Engineer: The site on IraM, an anti-adapter protein from Enterobacteriaceae, mixes hydrophobic side chains with a charged loop and a proline-rich tail. An antibody Fv has to cover the greasy parts while satisfying the polar groups it takes out of water.

The target is: MTWKIIDSLASPDTGTYFSIAQTSKNLKLILWCKGDYFLRQGNAFLTGELGLFVDGKLRNISVIHASPYNAKLWQNLLKKTDCPGNTRDFVTPCPKDKKCRFALCPFGLKPYQPKSSEPPCTPTALRFSPPQP

The starting Fv, numbered sequentially along each chain, is: VH: QVQLVQSGAEVKKPGASVKVSCKASGYTFTNHGIHWVRQAPGQGLEWMGYIRASSGATKYAQNFQDRVTMTRDTSISTAYMELSRLRSDDTAVYYCARLAGLILLAPGFVYWGQGTTVTVSS VL: DIVMSQSPSSLSASVGDRVTITCKSSQSLSSSFSGSNYLAWYQQKPGKSPKLLIYWVSYLESGVPDRFSGSGSGTDFTLTISSLQPEDFATYYCQQYSSGYTFGQGTKLEIK

Predicted structure:
């Protein structure tokens, strides 16, 4: 089952991101992801129990949560993540620079900056417990 | 065409062990885990646990923790479930099953083996 | 462990009837983040493996007829068959996948 990324939102406060993924069955999901690989519009991936294979290569992407697409949820995430790159408002210097937890900017607006190994768990006040087997 | 083919029916006495095999085909075996689900006669479905094909790591349902062992052989794309110290209430059909992908993205058991009947009688 | 309870345990119905099966969980199946619920429905015919019908409460698996629908949230869920067909006589199971995997005890749907 091949998934395609429709859109993504970076969350600088957490160093995590949200993506809309769609499969050929017209199923759309909102994914909450962390890792050193930022999924972008046009990426395609396959899933397995090892994780996500983007263009045939296993990438360091951990899916924290997934749920069916909800337009109200997506708009709320856009507001709460408030990364300038999410709305293509590329301002230099980046107004989130000092609080951004991404070591590598998802939008390429600044050079690599090593960050703390333990980022906050959530980008919002919402509680979250991912399902586990 | 994903396919899971299980070993044949078994008849056992109380106190014995049974080992059921599940041979997978039609996909890369190490990309997906194998789950085991049983169904006693006239009863519902009971999840027993799973094994990650890549690493051999397992998770067992609490009711089976001390009696079940799940293994796999990646060279022949086969998973195994062994249940020890059998009791008469272990009489059931045992299924292997696979998810479509990651549970968060592709929930639900889509691929099932044909089932293996295990009868435990004194 | 999350316990799943189905009601009724069995029912009889005629072709063309509307049928509703309920499922209750001992804990909420809702994500506190998205509000989505981790519930699936399966159909099983005698001598056959279970077949996935519905996931995420209301999403139909590929090839499942649209006479099947699901609804509910939190701890209370329903499966509805809007116009029963001869091939729908089977046992139906709900399943949670919020924390581990637990199936309901099943609801046997028989021809009247």

Analyst: The structures and binding effects here all come from computation, not measurement. Each variant is compared with the working design, the best one so far.

Engineer: What about heavy-chain G33Y with light-chain Y38A? The Gly33 backbone hydrogen-bonds to target Glu49, while Tyr38 bonds to target His65 and rests on Pro131.

Analyst: Predicted binding is about level, so neither is kept. The pose shifts, Tyr33 retains the backbone bond and leans on target Glu49, and Ala38 has no stable partner. Gains and losses may cancel.

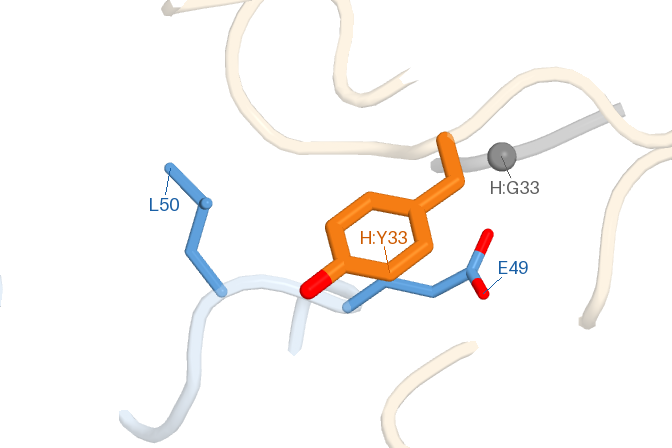
Heavy-chain G33Y by target Glu49 and Leu50, with the old side chain gray, the new one orange and target residues blue. Each close-up shows one of several predicted models, with close polar atoms joined by dashes; the text counts only contacts that most of the models share.

Engineer: And light-chain S32Y with W56Q? Ser32 grazes target Arg127, Phe128 and Ser129, and Trp56 covers target Ala66, Ser67 and Pro68.

Analyst: The pair is predicted to weaken binding greatly. No reliable pose emerges, so crowding by the tyrosine and loss of the broad indole ring are only possible explanations.

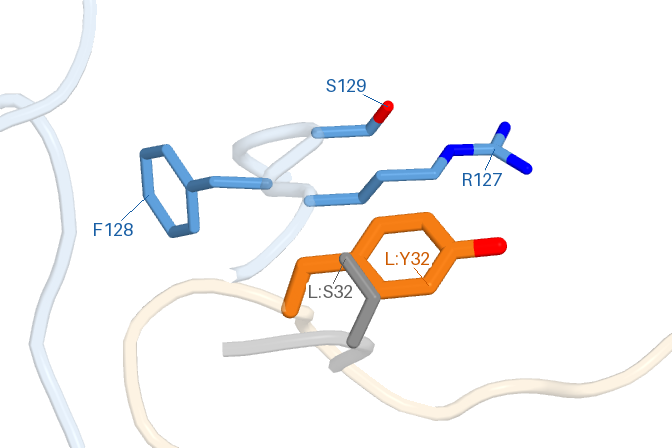
Light-chain S32Y, laid onto the earlier design's pose, near target Arg127, Phe128 and Ser129.

Engineer: Take heavy-chain R52Y with L104G. Arg52 makes a salt bridge with target Glu49 and bonds to its backbone, while Leu104 lies against target Val63, His65 and Pro131.

Analyst: That scores below the working design, and its placement is uncertain. Glycine removes hydrophobic surface and may loosen CDR-H3, but its effect can't be separated from the loss of arginine.

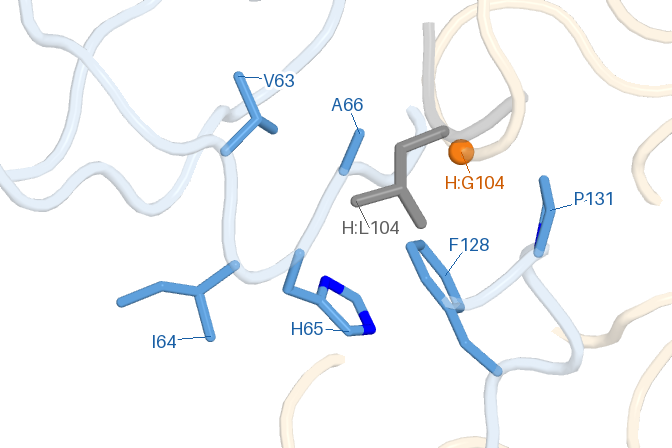
Heavy-chain L104G near target Val63, His65 and Pro131.

Engineer: How does heavy-chain S54F fare? The serine only brushes target Leu50.

Analyst: There is no clear predicted change, and serine stays. The ring settles against target Leu50, but light-chain Phe33 loses target Trp32, and light-chain Glu61 loses its salt bridge to target Lys25, perhaps offsetting the added packing.

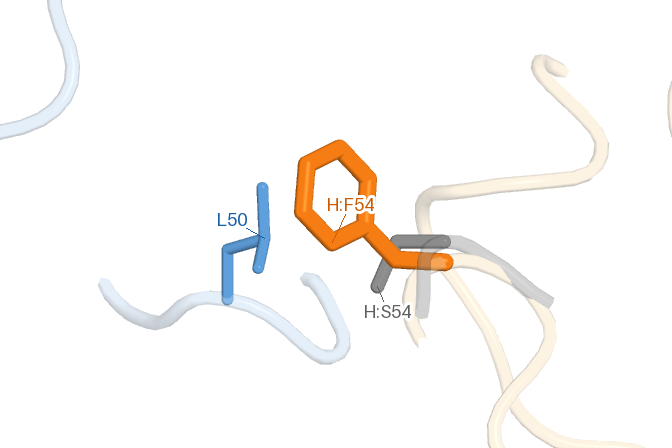
Heavy-chain S54F beside target Leu50.

Engineer: What of heavy-chain A53S with I103P? Ala53 has no lasting contact, and Ile103 just reaches target Pro133.

Analyst: It's a predicted gain, and both enter the working design. Ser53 makes a backbone hydrogen bond with target Glu49, while Pro103 holds no steady contact. Proline restricts the backbone and might shape CDR-H3 usefully, though neither mutation can be credited alone.

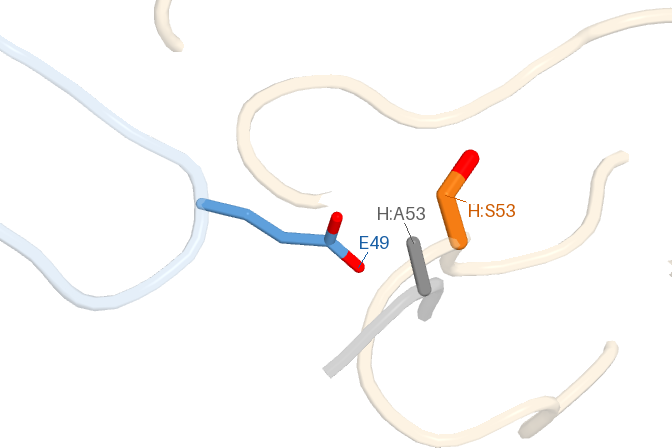
Heavy-chain A53S beside target Glu49.

Engineer: Consider heavy-chain L102Q with light-chain S98Y. Leu102 sits against target Thr47, and Ser98 now has no consistent partner.

Analyst: Together they are predicted to strengthen binding greatly, and both are carried forward. Gln102 makes a backbone hydrogen bond with target Thr47 and meets Val63. Tyr98 lies on target Pro131, bonds to the Ser129 backbone and pairs backbone to backbone with Gln132. Aromatic rings stack well on proline, so tyrosine plausibly suits this tail, but the gain belongs to the pair.

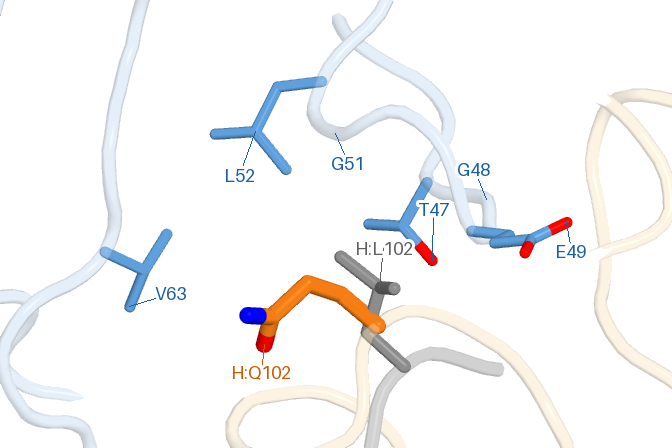
Heavy-chain L102Q among target Thr47, Gly48, Leu52 and Val63.

Engineer: What happens with heavy-chain L105W and light-chain S34L? Leu105 nestles among target Leu29, Leu31, Phe45, Val63 and Ala66, and Ser34 hydrogen-bonds to target Ser67.

Analyst: A large predicted loss follows, with no dependable pose. Tryptophan may be too big for that hydrophobic patch, and a leucine side chain can't replace serine's hydrogen bond. Either could be responsible.

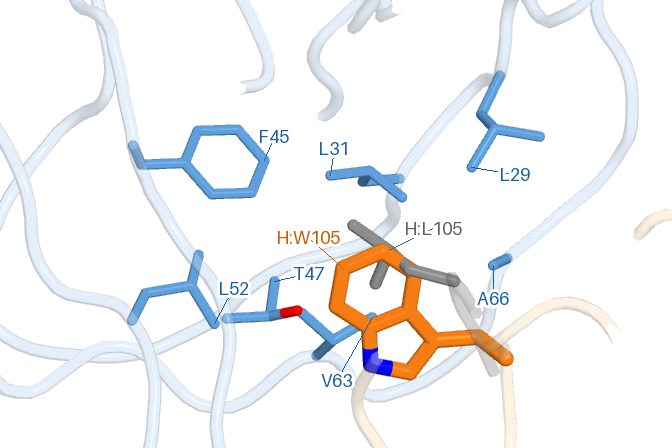
Heavy-chain L105W among target Leu29, Leu31, Phe45 and Val63.

Engineer: And heavy-chain S53H with light-chain S36D? In the current design Ser53 has no steady contact, and Ser36 skims target Ser67 and Pro68.

Analyst: It scores about the same, so the working design stands. His53 stays unengaged, while Asp36 fits more closely against target Ser67 and Pro68. That extra contact apparently brings no net benefit in this pairing.

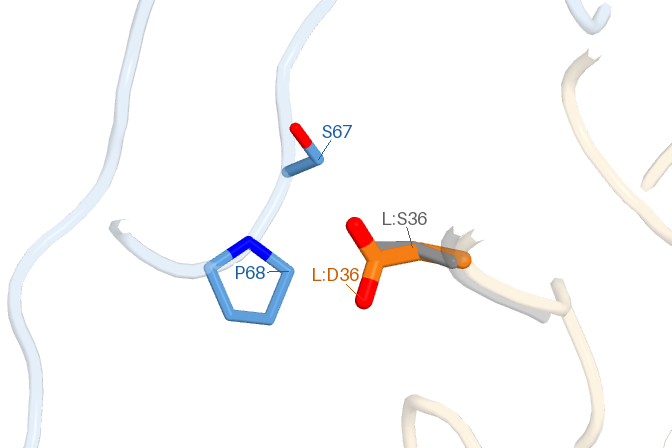
Light-chain S36D beside target Ser67 and Pro68.

Engineer: What about light-chain S34A alone, at the serine that bonds to target Ser67?

Analyst: It scores far below the working design. Ala34 only grazes target His65, Ser67 and Leu73. Light-chain Phe33 also loses target Trp32, and light-chain Tyr98 loses its bond to target Ser129. Since only a hydroxyl is removed, that group probably helps seat CDR-L1.

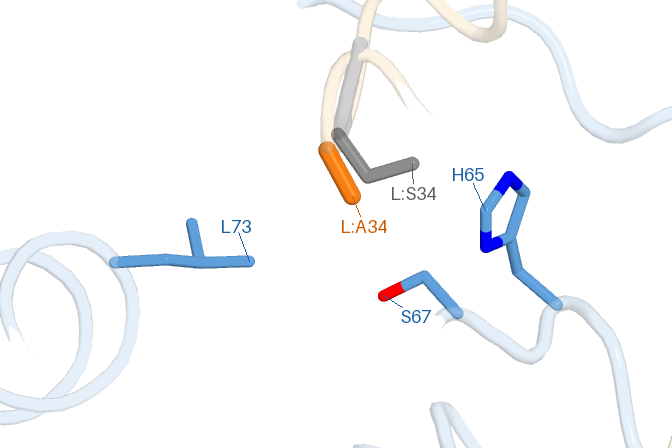
Light-chain S34A near target His65, Ser67 and Leu73.

Engineer: Heavy-chain P103I with light-chain Y98S restores the starting residues there. Pro103 brushes target Pro133, and Tyr98 holds target Ser129, Pro131 and Gln132. How does that compare?

Analyst: Binding is predicted to weaken sharply. Ile103 presses against target Pro133, but Ser98 scarcely reaches target Pro131 and Gln132. Losing tyrosine's hold on the tail is a likely cause, although the proline goes too.

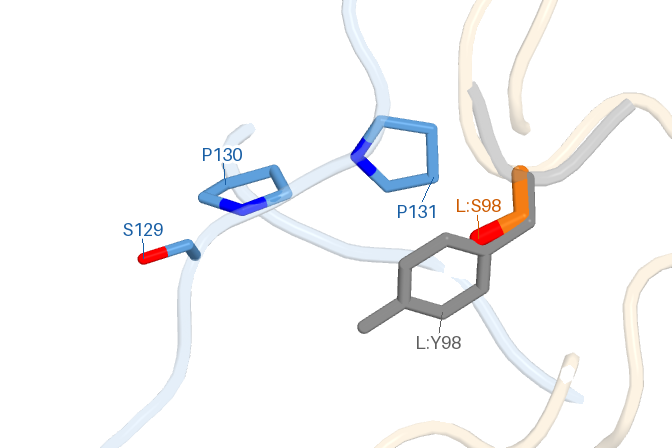
Light-chain Y98S beside target Ser129, Pro130 and Pro131.

Engineer: What about heavy-chain P103M with light-chain S36T? Both old residues make glancing contact, Pro103 with target Pro133 and Ser36 with target Ser67 and Pro68.

Analyst: The predicted loss is large. Met103 lies along target Pro130, Pro131 and Gln132, and Thr36 against target Ser67 and Pro68. However, the pose shifts, and heavy-chain Asn31, Ser54 and Gln102 lose packing contacts. The new local fit may come at the expense of the wider interface.

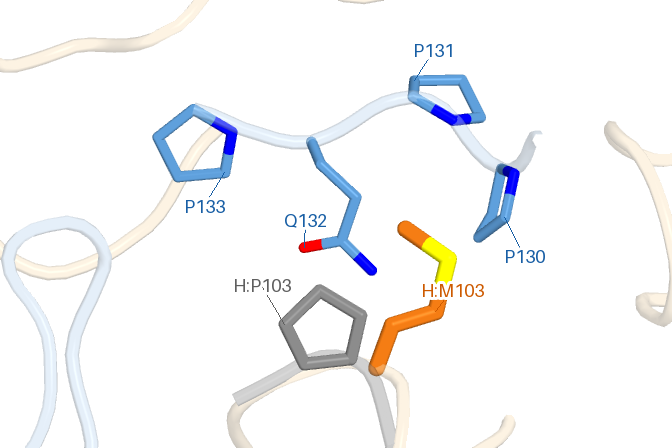
Heavy-chain P103M along target Pro130 to Pro133.

Engineer: And heavy-chain N31D? Asn31 pairs its backbone with that of target Glu49 and rests on target Phe53.

Analyst: The prediction hardly moves, and asparagine is retained. Aspartate keeps the same contacts, presumably because it has a similar shape and the hydrogen bond doesn't use the side chain.

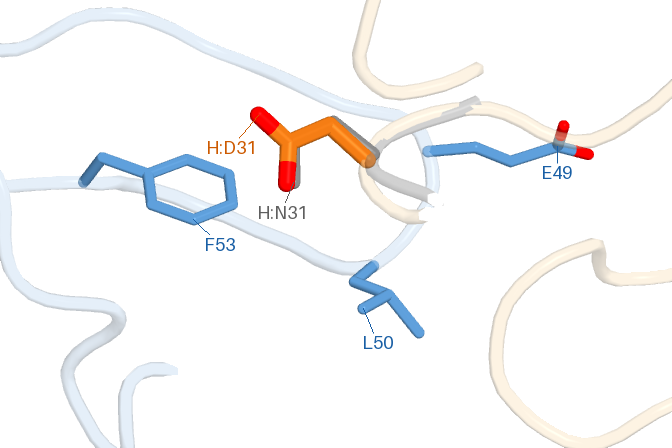
Heavy-chain N31D near target Glu49, Leu50 and Phe53.

Engineer: Take heavy-chain R52A with light-chain Y98I. Arg52 by now only skirts target Glu49, while Tyr98 engages target Ser129, Pro131 and Gln132.

Analyst: This variant is predicted to weaken binding. Ala52 finds no stable contact, and Ile98 sits only loosely by target Pro131 and Gln132. Hydrophobic bulk may be a poor substitute for a flat ring with a hydroxyl, though the alanine could contribute.

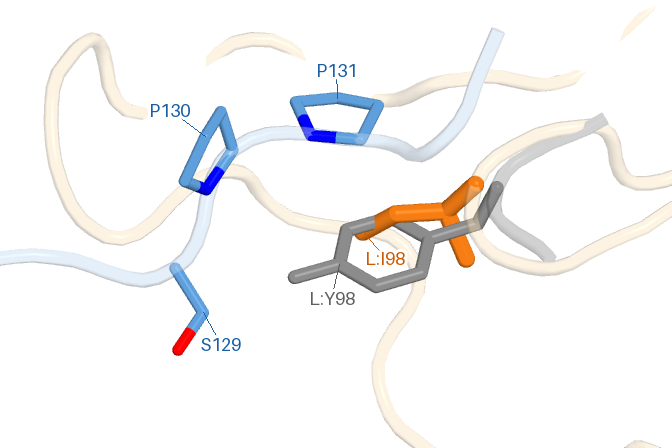
Light-chain Y98I beside target Ser129, Pro130 and Pro131.

Engineer: How about heavy-chain H32V with light-chain F33Y? His32 lies on target Gly48, and Phe33 is surrounded by target Phe18, Trp32, His65, Leu73, Leu77 and Phe128.

Analyst: That scores far below the working design. Val32 merely brushes target Glu49, Tyr33 lacks the contacts with target Phe18 and Phe128, and light-chain Ser34 loses its bond to target Ser67. A hydroxyl is probably costly in such a nonpolar pocket, but this variant doesn't isolate it.

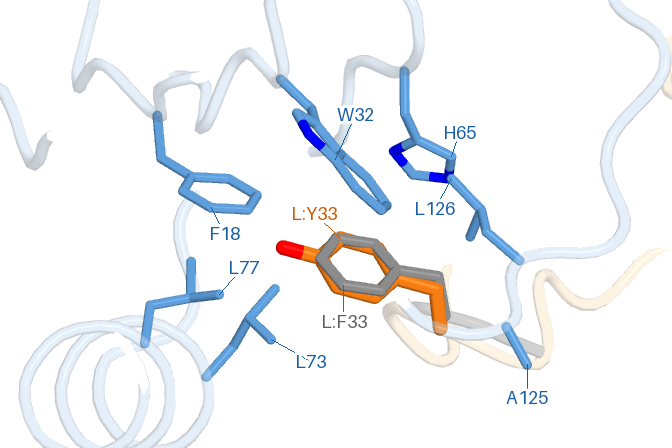
Light-chain F33Y among target Phe18, Trp32, His65, Leu73 and Leu77.

Engineer: And light-chain Y38V with W56T? Tyr38 bonds to target His65 and the Ala66 backbone and touches Pro131. Trp56 spans target Leu29, Ser67 and Pro68.

Analyst: Predicted binding falls steeply, and the complex can't be placed with confidence. Short branched side chains probably can't cover what these rings do. Both variants that replace Trp56 fare badly, but each carries another mutation.

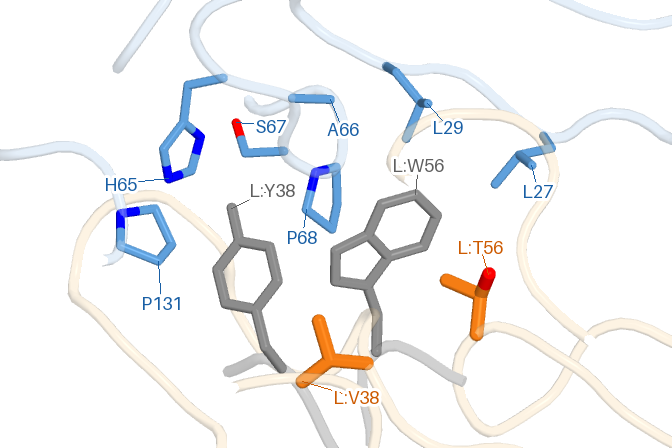
Light-chain W56T and Y38V near target Leu29, His65, Ser67, Pro68 and Pro131.

Engineer: What of heavy-chain S54K with light-chain Y59H? Ser54 now rests on target Leu50, and Tyr59 on target Leu27 and Pro68.

Analyst: It's roughly a tie in the predictions, so neither is adopted. Lys54 still meets target Leu50, and His59 keeps target Leu27 while losing Pro68. Both positions seem to tolerate some change.

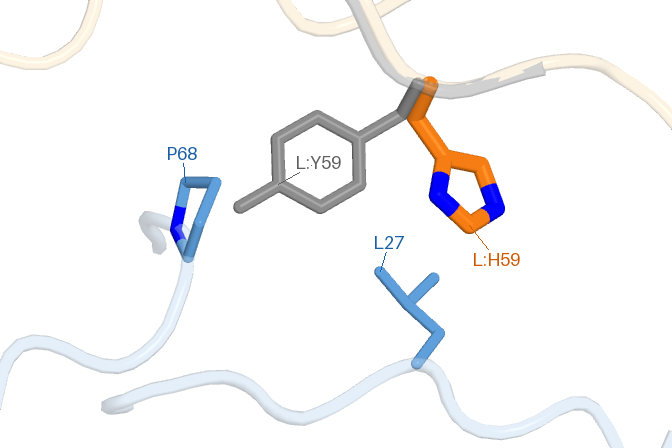
Light-chain Y59H beside target Leu27 and Pro68.

Engineer: How does heavy-chain R52L do? The arginine has only marginal contact with target Glu49.

Analyst: It scores above the working design and is kept. Leu52 packs against target Glu49, as heavy-chain His35 and Leu99 now do, and heavy-chain His32 gains a bond to that glutamate's backbone. Glutamate has a nonpolar stem, which leucine may help enclose. With the starting salt bridge already gone, there is probably little cost in giving up the charge.

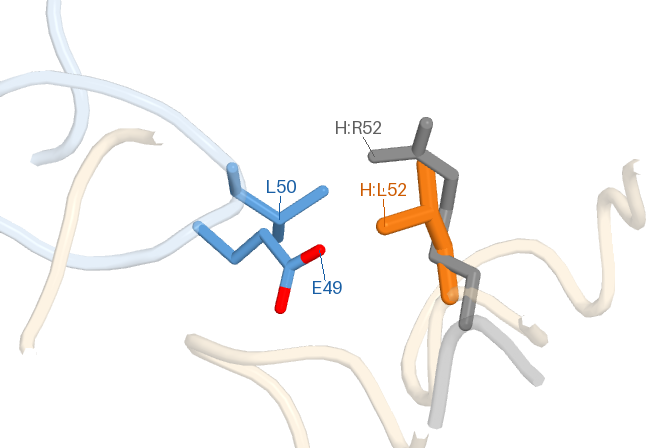
Heavy-chain R52L beside target Glu49 and Leu50.

Engineer: Which design ranks highest overall?

Analyst: That one, carrying heavy-chain R52L, A53S, L102Q and I103P with light-chain S98Y. It scores far above the start, and its interface is confidently predicted.

Its sequence is: VH: QVQLVQSGAEVKKPGASVKVSCKASGYTFTNHGIHWVRQAPGQGLEWMGYILSSSGATKYAQNFQDRVTMTRDTSISTAYMELSRLRSDDTAVYYCARLAGQPLLAPGFVYWGQGTTVTVSS VL: DIVMSQSPSSLSASVGDRVTITCKSSQSLSSSFSGSNYLAWYQQKPGKSPKLLIYWVSYLESGVPDRFSGSGSGTDFTLTISSLQPEDFATYYCQQYYSGYTFGQGTKLEIK

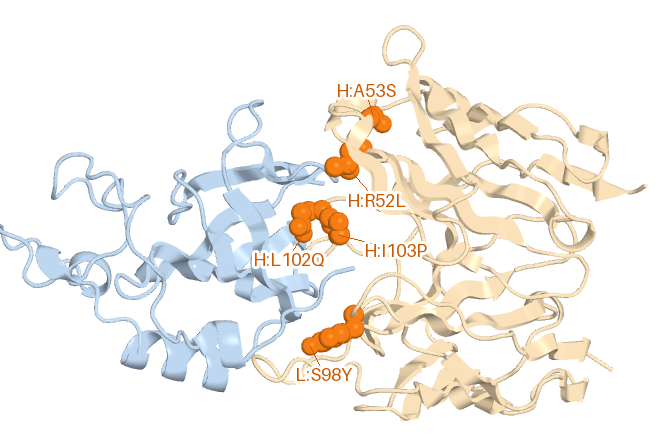
The whole final complex, with the target pale blue, the binder pale orange and side chains that differ from the start as orange spheres.

Engineer: So what does this target want from a binder?

Analyst: On the light-chain side, the predictions favor Phe33 in the hydrophobic pocket, a small hydroxyl at position 34 facing target Ser67, and Tyr98 against the proline-rich tail, with aromatic Tyr38 and Trp56 along target His65 to Pro68. Of these, only Ser34 is supported by a mutation made alone.

On the heavy-chain side, they favor Leu104 and Leu105 on the hydrophobic strands, preceded by Gln102, with its backbone hydrogen bonds, and a rigid Pro103. Around target Glu49, they favor hydrogen bonds and close packing, including Leu52, with no need for a salt bridge from that position. Heavy-chain positions 31, 53 and 54 look more permissive.

The predictions argue against removing the light-chain Ser34 hydroxyl. With the uncertainty of paired mutations, they also discourage adding polarity at light-chain Phe33, shrinking light-chain Trp56 or Tyr98, and greatly resizing heavy-chain Leu104 or Leu105. Extra local contact alone is no assurance of better predicted binding.